Side-chain substitutions in an antibody Fv designed against Cas2

The target was the CRISPR-associated endoribonuclease Cas2 from Bacillota: MKHFIITYDIKDDKRRSAIYKTLRNYAIPVQLSVFEACLKEENYIMLRYKLERLMRKNEDSIIFYRQCSRCEEDIIRLGASPEPFSDGIYIV

The starting binder was an antibody Fv: VH: QVQLQQSGPRLVRPSQTLSLTCAISGDSISSLDQARSWIRQSPSRGLEWLGRTFPAMEGENDYAVSVKSRITVNPDTSRNQFTLQLNSVTPEDTALYYCARSKISSGDFEIWGQGTLVTVSS VL: QSALTQPASVSGSPGQSITISCTGTSSDSLDTHDVSWYQQHPDKAPKVLLYENNGRYSGVSSRFSGSKSGNTASLTISGLQAEDQADYHCSSLSYDELHVFGGGTKLTVL

In silico complex, binder last:
């Protein structure tokens, strides 16, 4: 399982909506343009493919920050933020 | 050495289903970074990508808009092969059909089968 | 109607260099997609030559090179040889069609 923080900056409203919907199938939204995911390798590969097909590489930006397993426990969440994976939901 | 070997009927009647099989040797259909595609070629339309399956990601398929309502591509991991089914064929589906392997990351067709000429006529 | 436009034919003499173009549409420009190139001899399956605009597959001669500028990709064949006589196809991903090919270019070696 790989743990990621996924951030994005998409210039077009329709593309941004499609990218958001795609991310919802693989990850948990924690902020407007920020998702957290826990993915098997095959689902990480497929998510990358789907996002690359939707984005325009010369305008848009999507960043996957890989987190080590020890670092996941050190995440500090201030304010109104969901607790991803707190109910045992995993993306496979 | 990786090879894609095609099989299936060469003559299909209009309104029936065209079915082709692509057998893989020297490679596993279940490789994580690979997709398996069908492509056809005719004098009037040239090369035309039809669809692909992602065998490691069950249920994930892409289909060309022109055939989306009629096409199914299925992996068969137990036999290390994948199939094309194209329903409700017409003479415009007469073409030379190829199977191919691509890497998901690049999308190019690295290895092609030998081709199967399928004629749709009554 | 291919989404990618190629000239129908090009010709050249042995030893010369030739270039085959591949142009996207205004709505699905090649500046956002990588282009692959294929060689197809008569009665044979296509064979990949180039990926990601200019990367050569293993075993492909350095006489084959590629470039892309804006909405146009190019395949250049230097030092033409008789066996280069074939059809050449470009392809790319597409937002609307998912994957598209050019119409093909017949190269004649004079």
């Amino acid at each position: 399982m790989k743990h990621f923080i996924i951030t994005y900056d998409i210039k077009d409203d329709k593309r941004r909506s499609a990218i958001y919907k795609t991310l919802r199938n693989y990850a948990i939204p924690v902020q407007l343009s920020v998702f957290e995911a826990c993915l098997k390798e095959e689902n990480y590969i497929m998510l990358r493919y789907k996002l690359e097909r939707l984005m325009r590489k010369n305008e848009d930006s999507i960043i996957f920050y890989r987190q080590c397993s020890r670092c996941e426990e050190d995440i500090i969440r201030l304010g109104a933020s969901p607790e991803p994976f707190s109910d045992g939901i995993y993306i496979v | 050495q990786v090879q894609l070997q095609q099989s299936g009927p060469r003559l299909v009647r209009p309104s029936q289903t065209l079915s082709l099989t692509c057998a893989i040797s020297g490679d596993s259909i279940s490789s994580l970074d690979q997709a398996r595609s069908w492509i056809r070629q005719s004098p009037s339309r040239g090369l035309e990508w039809l669809g692909r399956t992602f065998p490691a990601m069950e249920g994930e398929n892409d289909y060309a808009v022109s055939v989306k309502s009629r096409i199914t591509v299925n992996p068969d991991t137990s036999r290390n092969q994948f199939t094309l089914q194209l329903n409700s064929v017409t003479p415009e589906d007469t073409a030379l059909y190829y199977c191919a392997r691509s890497k998901i990351s690049s999308g190019d067709f690295e290895i092609w089968g030998q081709g199967t000429l399928v004629t749709v006529s009554s | 109607q291919s989404a990618l436009t190629q000239p129908a034919s090009v010709s050249g003499s042995p030893g010369q260099s030739i270039t085959i173009s591949c142009t996207g549409t205004s709505s699905d420009s090649l500046d956002t997609h990588d282009v692959s190139w294929y060689q197809q001899h008569p009665d044979k399956a296509p064979k990949v030559l180039l990926y990601e605009n200019n990367g050569r597959y293993s075993g492909v001669s350095s006489r084959f090179s590629g470039s892309k500028s804006g909405n146009t990709a190019s395949l250049t064949i230097s030092g033409l040889q008789a066996e280069d006589q074939a059809d050449y196809h470009c392809s790319s991903l597409s937002y609307d069609e998912l994957h598209v090919f050019g119409g093909g270019t017949k190269l004649t070696v004079l």

The site comprised a helical stretch of Cas2, from Glu41 to Arg53, and the loop from Met55 to Asn58. The helix presented a largely hydrophobic patch of Ile45, Met46 and Tyr49, with acidic residues at one end and mostly basic ones at the other.

Binder residues are marked HC (heavy chain) or LC (light chain) and numbered sequentially along each chain; unmarked residue numbers belong to Cas2. Every structure and effect described here was computed rather than measured. Each round was compared with the baseline, the best design up to that point.

When HC Phe54Trp was modeled in round 1, the complex was destabilized. The phenylalanine had rested against Met46 and Tyr49, whereas the variant could not be placed reliably on Cas2. The larger indole may not have fitted the space beside these residues.

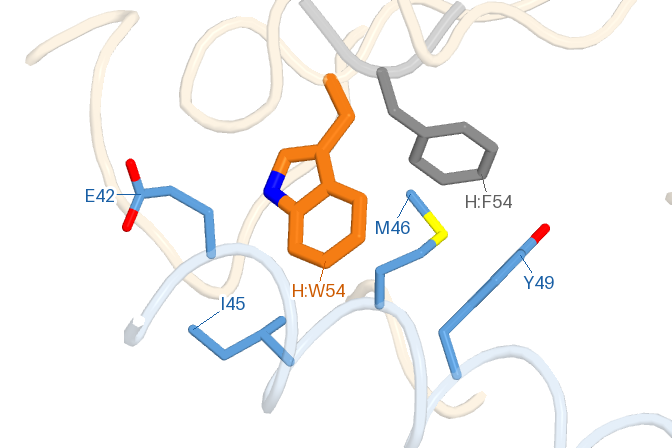
HC Phe54Trp, with the old side chain gray, the new one orange, and Cas2 Glu42, Ile45, Met46 and Tyr49 blue. Only one of the repeated predictions is pictured each time, with dashes for its possible hydrogen bonds; the text goes by what most predictions agree on, which may be fewer bonds.

Introducing HC Glu60Met in round 2 lowered the predicted affinity. The glutamate had both touched Met46 and formed a salt bridge with Lys50. No dependable structure emerged for the variant, but methionine, though suited to the first role, has no charge for the second.

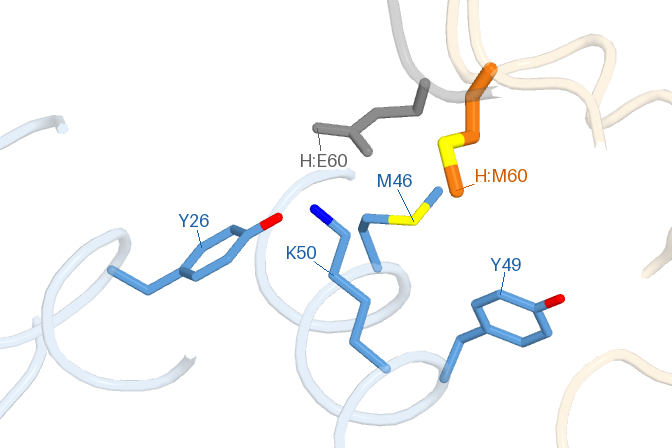
HC Glu60Met beside Cas2 Tyr26, Met46, Tyr49 and Lys50.

According to the model, HC Glu60Ser in round 3 likely diminished binding, and the binding geometry was again uncertain. With a long and a short neutral replacement both faring poorly, the lost pairing with Lys50 was a plausible common cause.

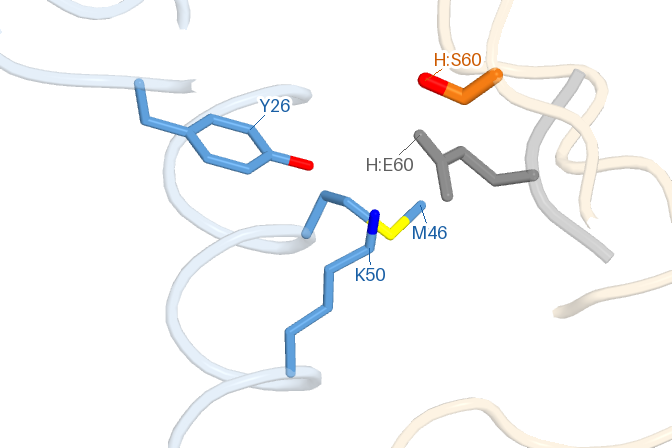
HC Glu60Ser beside Cas2 Tyr26, Met46 and Lys50.

In round 4, LC Ser27Trp/Tyr95Gln was predicted to disfavor complex formation. The serine had only grazed Arg56, while the tyrosine had lain against Met55 and Arg56 and hydrogen-bonded to the Met55 backbone. Losing the tyrosine seemed the likelier cause, but the mutations were not separated and their new contacts could not be established.

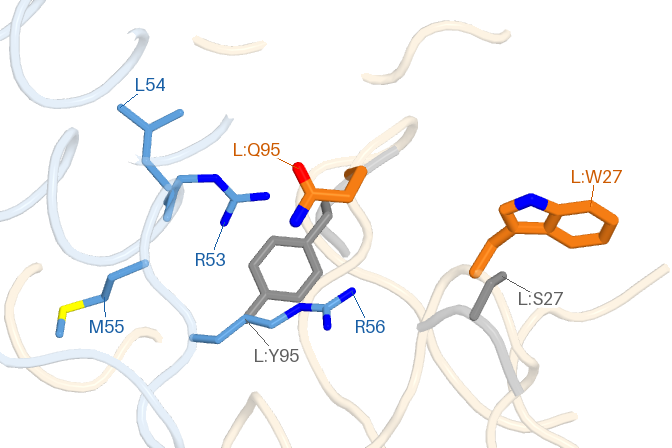
LC Ser27Trp/Tyr95Gln with Cas2 Arg53, Leu54, Met55 and Arg56.

The HC Leu32Ala/Ala56Leu variant of round 5, the model suggested, might well bind more tightly than the baseline. HC Leu32 had contacted Glu41, Glu42 and Ile45, and the alanine kept only Glu42. HC residue 56 merely brushed Glu42 before and after. These contacts did not explain the gain, and neither mutation could be credited alone. Both were carried forward.

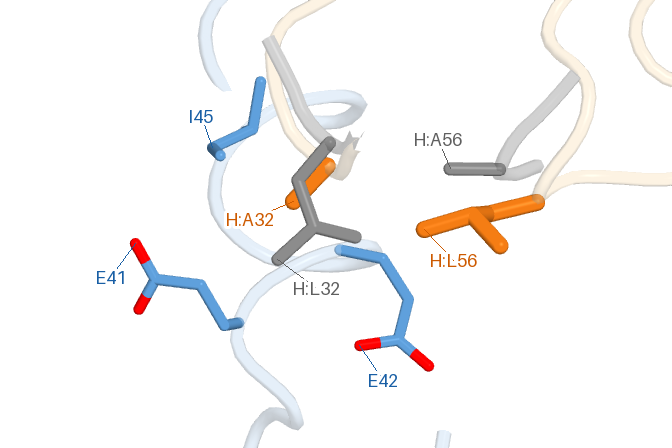
HC Leu32Ala/Ala56Leu with Cas2 Glu41, Glu42 and Ile45.

Modeling LC Tyr95Glu in round 6 gave a strongly destabilized complex. In the baseline, the tyrosine lay against Arg53 and Arg56 and kept its bond to the Met55 backbone; the variant had no trustworthy placement. A carboxylate might seem a good partner for two arginines, but charge apparently could not replace the ring and its hydroxyl.

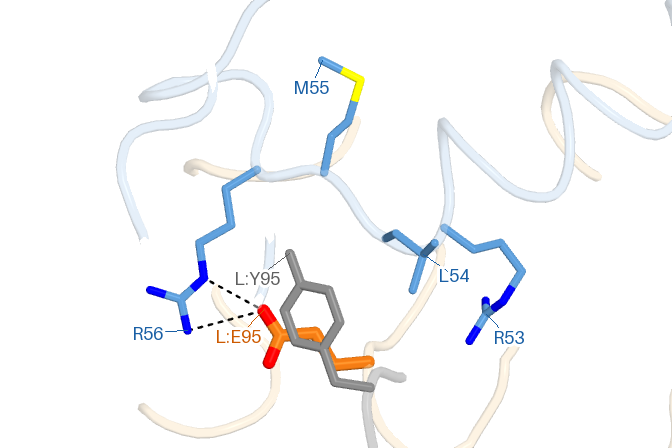
LC Tyr95Glu beside Cas2 Arg53, Leu54, Met55 and Arg56.

In round 7, introducing LC Thr32Asn raised the predicted affinity. Threonine had scarcely reached Asn58, whereas asparagine packed against Arg56 and hydrogen-bonded to the backbone of Lys57 and Asn58. Its amide reaches farther than a threonine hydroxyl and probably suited the loop's exposed peptide groups. A contact between HC Met57 and Asn43 was lost, but the mutation joined the baseline.

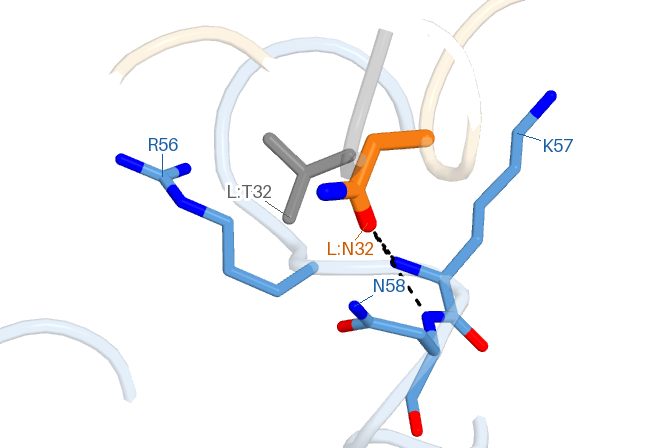
LC Thr32Asn beside Cas2 Arg56, Lys57 and Asn58.

The model indicated that HC Arg52Glu/Glu60Asp, in round 8, likely diminished binding greatly. The arginine had been in marginal contact with Tyr49, and the glutamate had engaged Met46 and Lys50. The shorter aspartate may have fallen short of Lys50, or the charge reversal may have disturbed its surroundings. Without a reliable structure or either single mutant, the cause remained open.

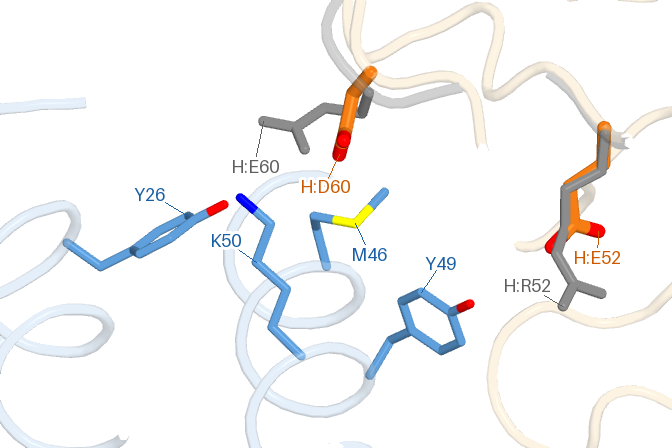
HC Arg52Glu/Glu60Asp laid onto the earlier design's pose, with Cas2 Tyr26, Met46, Tyr49 and Lys50.

HC Met57Val, in round 9, was predicted to leave complex formation essentially unaffected. Valine met Glu42 and Met46 just as methionine had, suggesting that a shorter hydrophobic side chain sufficed. The baseline kept methionine.

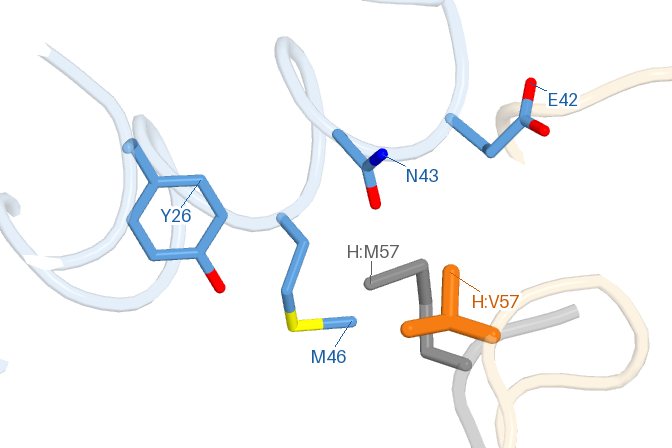
HC Met57Val beside Cas2 Tyr26, Glu42, Asn43 and Met46.

Taken alone, LC Asp34Glu in round 10 gave a variant expected to bind about as tightly as the baseline. The longer side chain turned a glancing contact with Lys57 into a salt bridge, and LC Asp31 gained contact with Asn58. Surface ion pairs often barely repay the cost of shedding water, which may have applied here. The mutation was not retained.

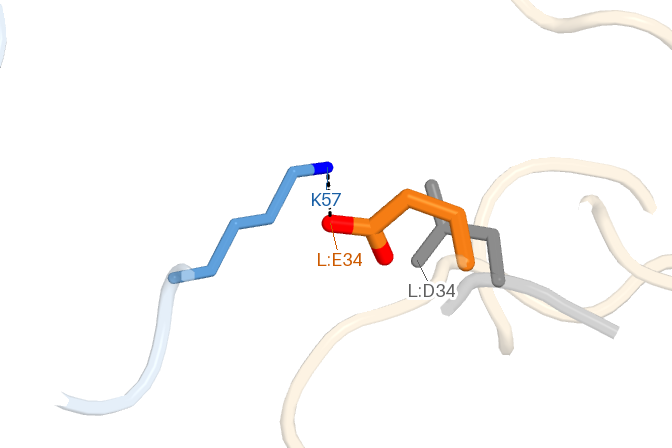
LC Asp34Glu beside Cas2 Lys57.

When LC Tyr95Arg was modeled in round 11, the complex was destabilized. The tyrosine's packing and backbone hydrogen bond gave way to a positive charge near Arg56. Repulsion probably contributed, although the earlier result with glutamate pointed to loss of the tyrosine itself as the shared problem.

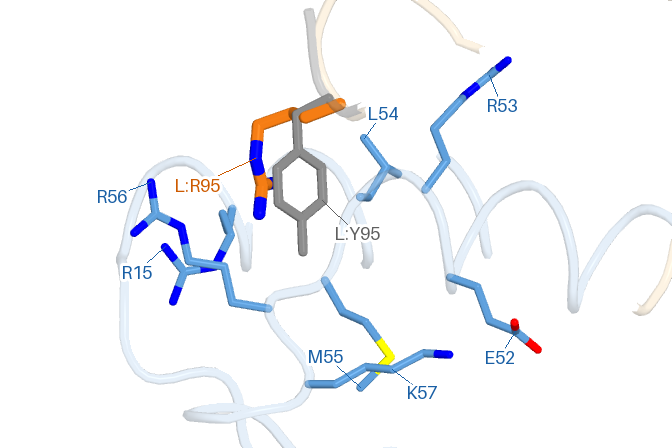
LC Tyr95Arg with Cas2 residues including Arg53, Met55, Arg56 and Lys57.

Introducing HC Glu58Ser in round 12 kept the predicted affinity about the same. Neither side chain made a lasting contact with Cas2, so there was presumably little to gain or lose. The baseline was unchanged.

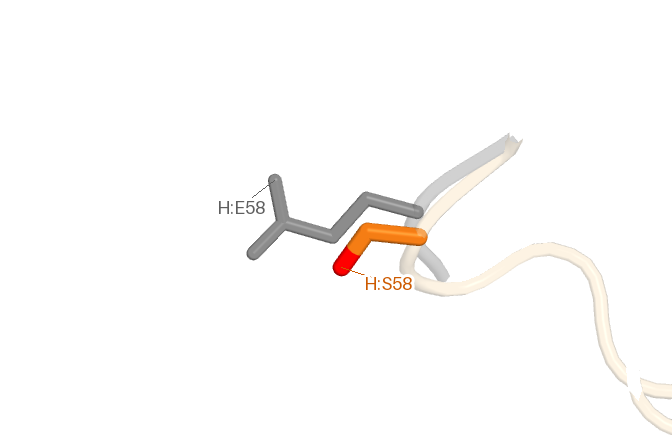
HC Glu58Ser, with no Cas2 residue near enough to be drawn.

By the model's account, LC Tyr95Lys in round 13 likely weakened binding severely. No convincing arrangement of the complex was found. Lysine lacks the flat ring that had rested on Arg53 and Arg56, and it would bring another positive charge to this basic surface.

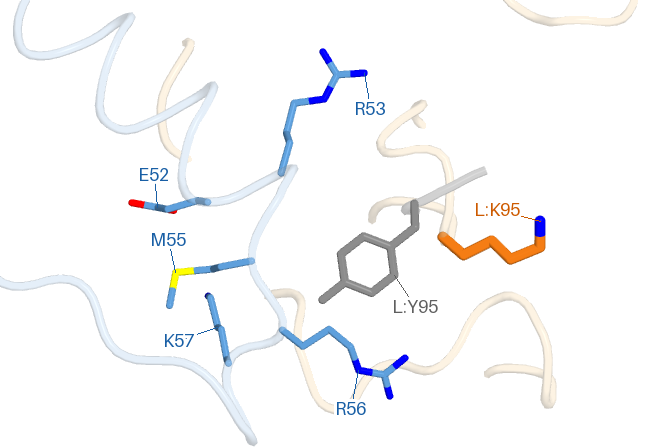
LC Tyr95Lys beside Cas2 Glu52, Arg53, Met55, Arg56 and Lys57.

In round 14, HC Ser105Leu was predicted to favor complex formation strongly. The serine, in CDR-H3, had made no persistent contact, but leucine reached Ile45, Arg48 and Tyr49. It probably buried more of the hydrophobic patch already engaged by neighboring HC Ile104. This variant became the baseline.

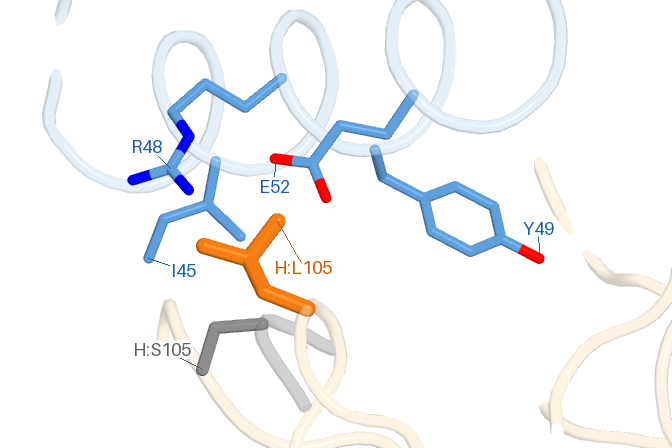
HC Ser105Leu beside Cas2 Ile45, Arg48, Tyr49 and Glu52.

Round 15 combined HC Ile104Leu/LC Ser94Lys, a variant that, as modeled, might well bind far less tightly than the baseline. Leucine kept the isoleucine's contacts with Ile45 and Tyr49, and lysine skirted Arg53 where serine had made no regular contact. Elsewhere, LC Asp31 gained a hydrogen bond to Asn58 and LC Tyr95 gained packing against Met55, while HC Ala32 parted from Glu41 and HC Leu56 from Glu42. Altered branching or the added positive charge may have shifted the fit, but their effects could not be separated.

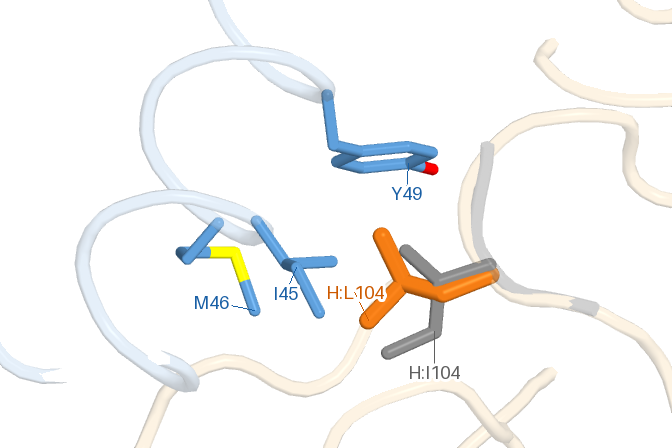
HC Ile104Leu beside Cas2 Ile45, Met46 and Tyr49.

When HC Ile104Met/LC His33Val was modeled in round 16, the complex was greatly destabilized. Methionine added Met46 to the contacts with Ile45 and Tyr49, valine lost the histidine's faint contact with Arg53, and LC Tyr95 lost its hydrogen bond to the Met55 backbone. That loss may have outweighed the extra packing, although neither mutation was tested alone.

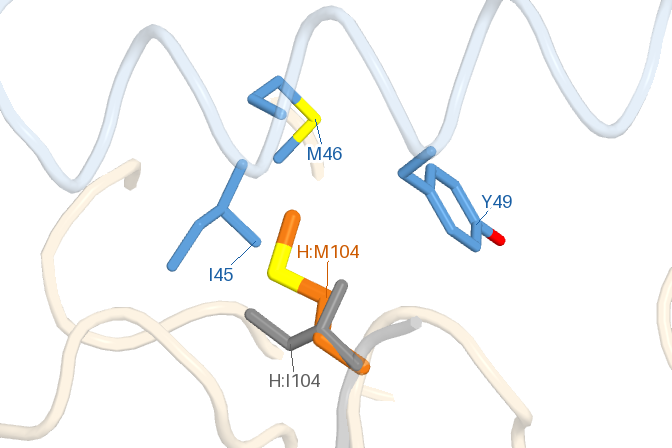
HC Ile104Met beside Cas2 Ile45, Met46 and Tyr49.

The best design overall was that of round 14, predicted to bind far better than the start. It carried HC Leu32Ala/Ala56Leu/Ser105Leu and LC Thr32Asn: VH: QVQLQQSGPRLVRPSQTLSLTCAISGDSISSADQARSWIRQSPSRGLEWLGRTFPLMEGENDYAVSVKSRITVNPDTSRNQFTLQLNSVTPEDTALYYCARSKILSGDFEIWGQGTLVTVSS VL: QSALTQPASVSGSPGQSITISCTGTSSDSLDNHDVSWYQQHPDKAPKVLLYENNGRYSGVSSRFSGSKSGNTASLTISGLQAEDQADYHCSSLSYDELHVFGGGTKLTVL

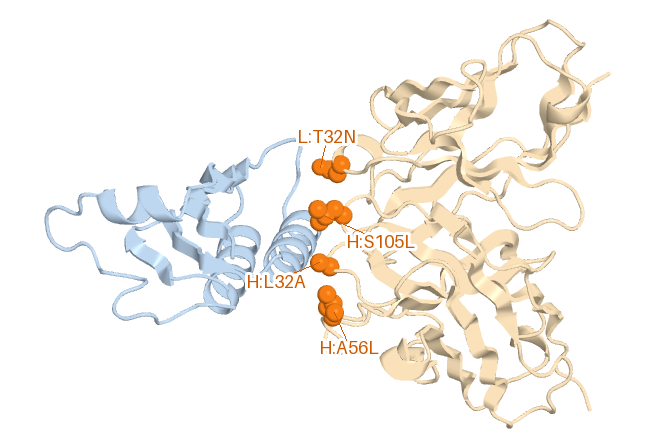
The final complex, with Cas2 pale blue, the Fv pale orange, and side chains that differ from the start as orange spheres.

The predictions favored a binder that covered Ile45, Met46 and Tyr49 with hydrophobic side chains: HC Phe54, HC Ile104, HC Leu105, and methionine or valine at HC position 57. Polar groups bordered this core, with HC Glu60 pairing with Lys50, and HC Arg52 and HC Asp62 hydrogen-bonding to Tyr49. HC Ala32 and HC Leu56 were favored as a pair at the acidic end of the helix. Toward the basic end and the loop, the preference was for neutral side chains that both packed and bonded to the target backbone, namely LC Tyr95 and LC Asn32.

The changes to avoid, by the same predictions, were tryptophan at HC position 54, a neutral residue at HC position 60, and a charge of either sign at LC position 95. Replacing HC Ile104 or HC Arg52 also called for caution, although that evidence came only from double mutants.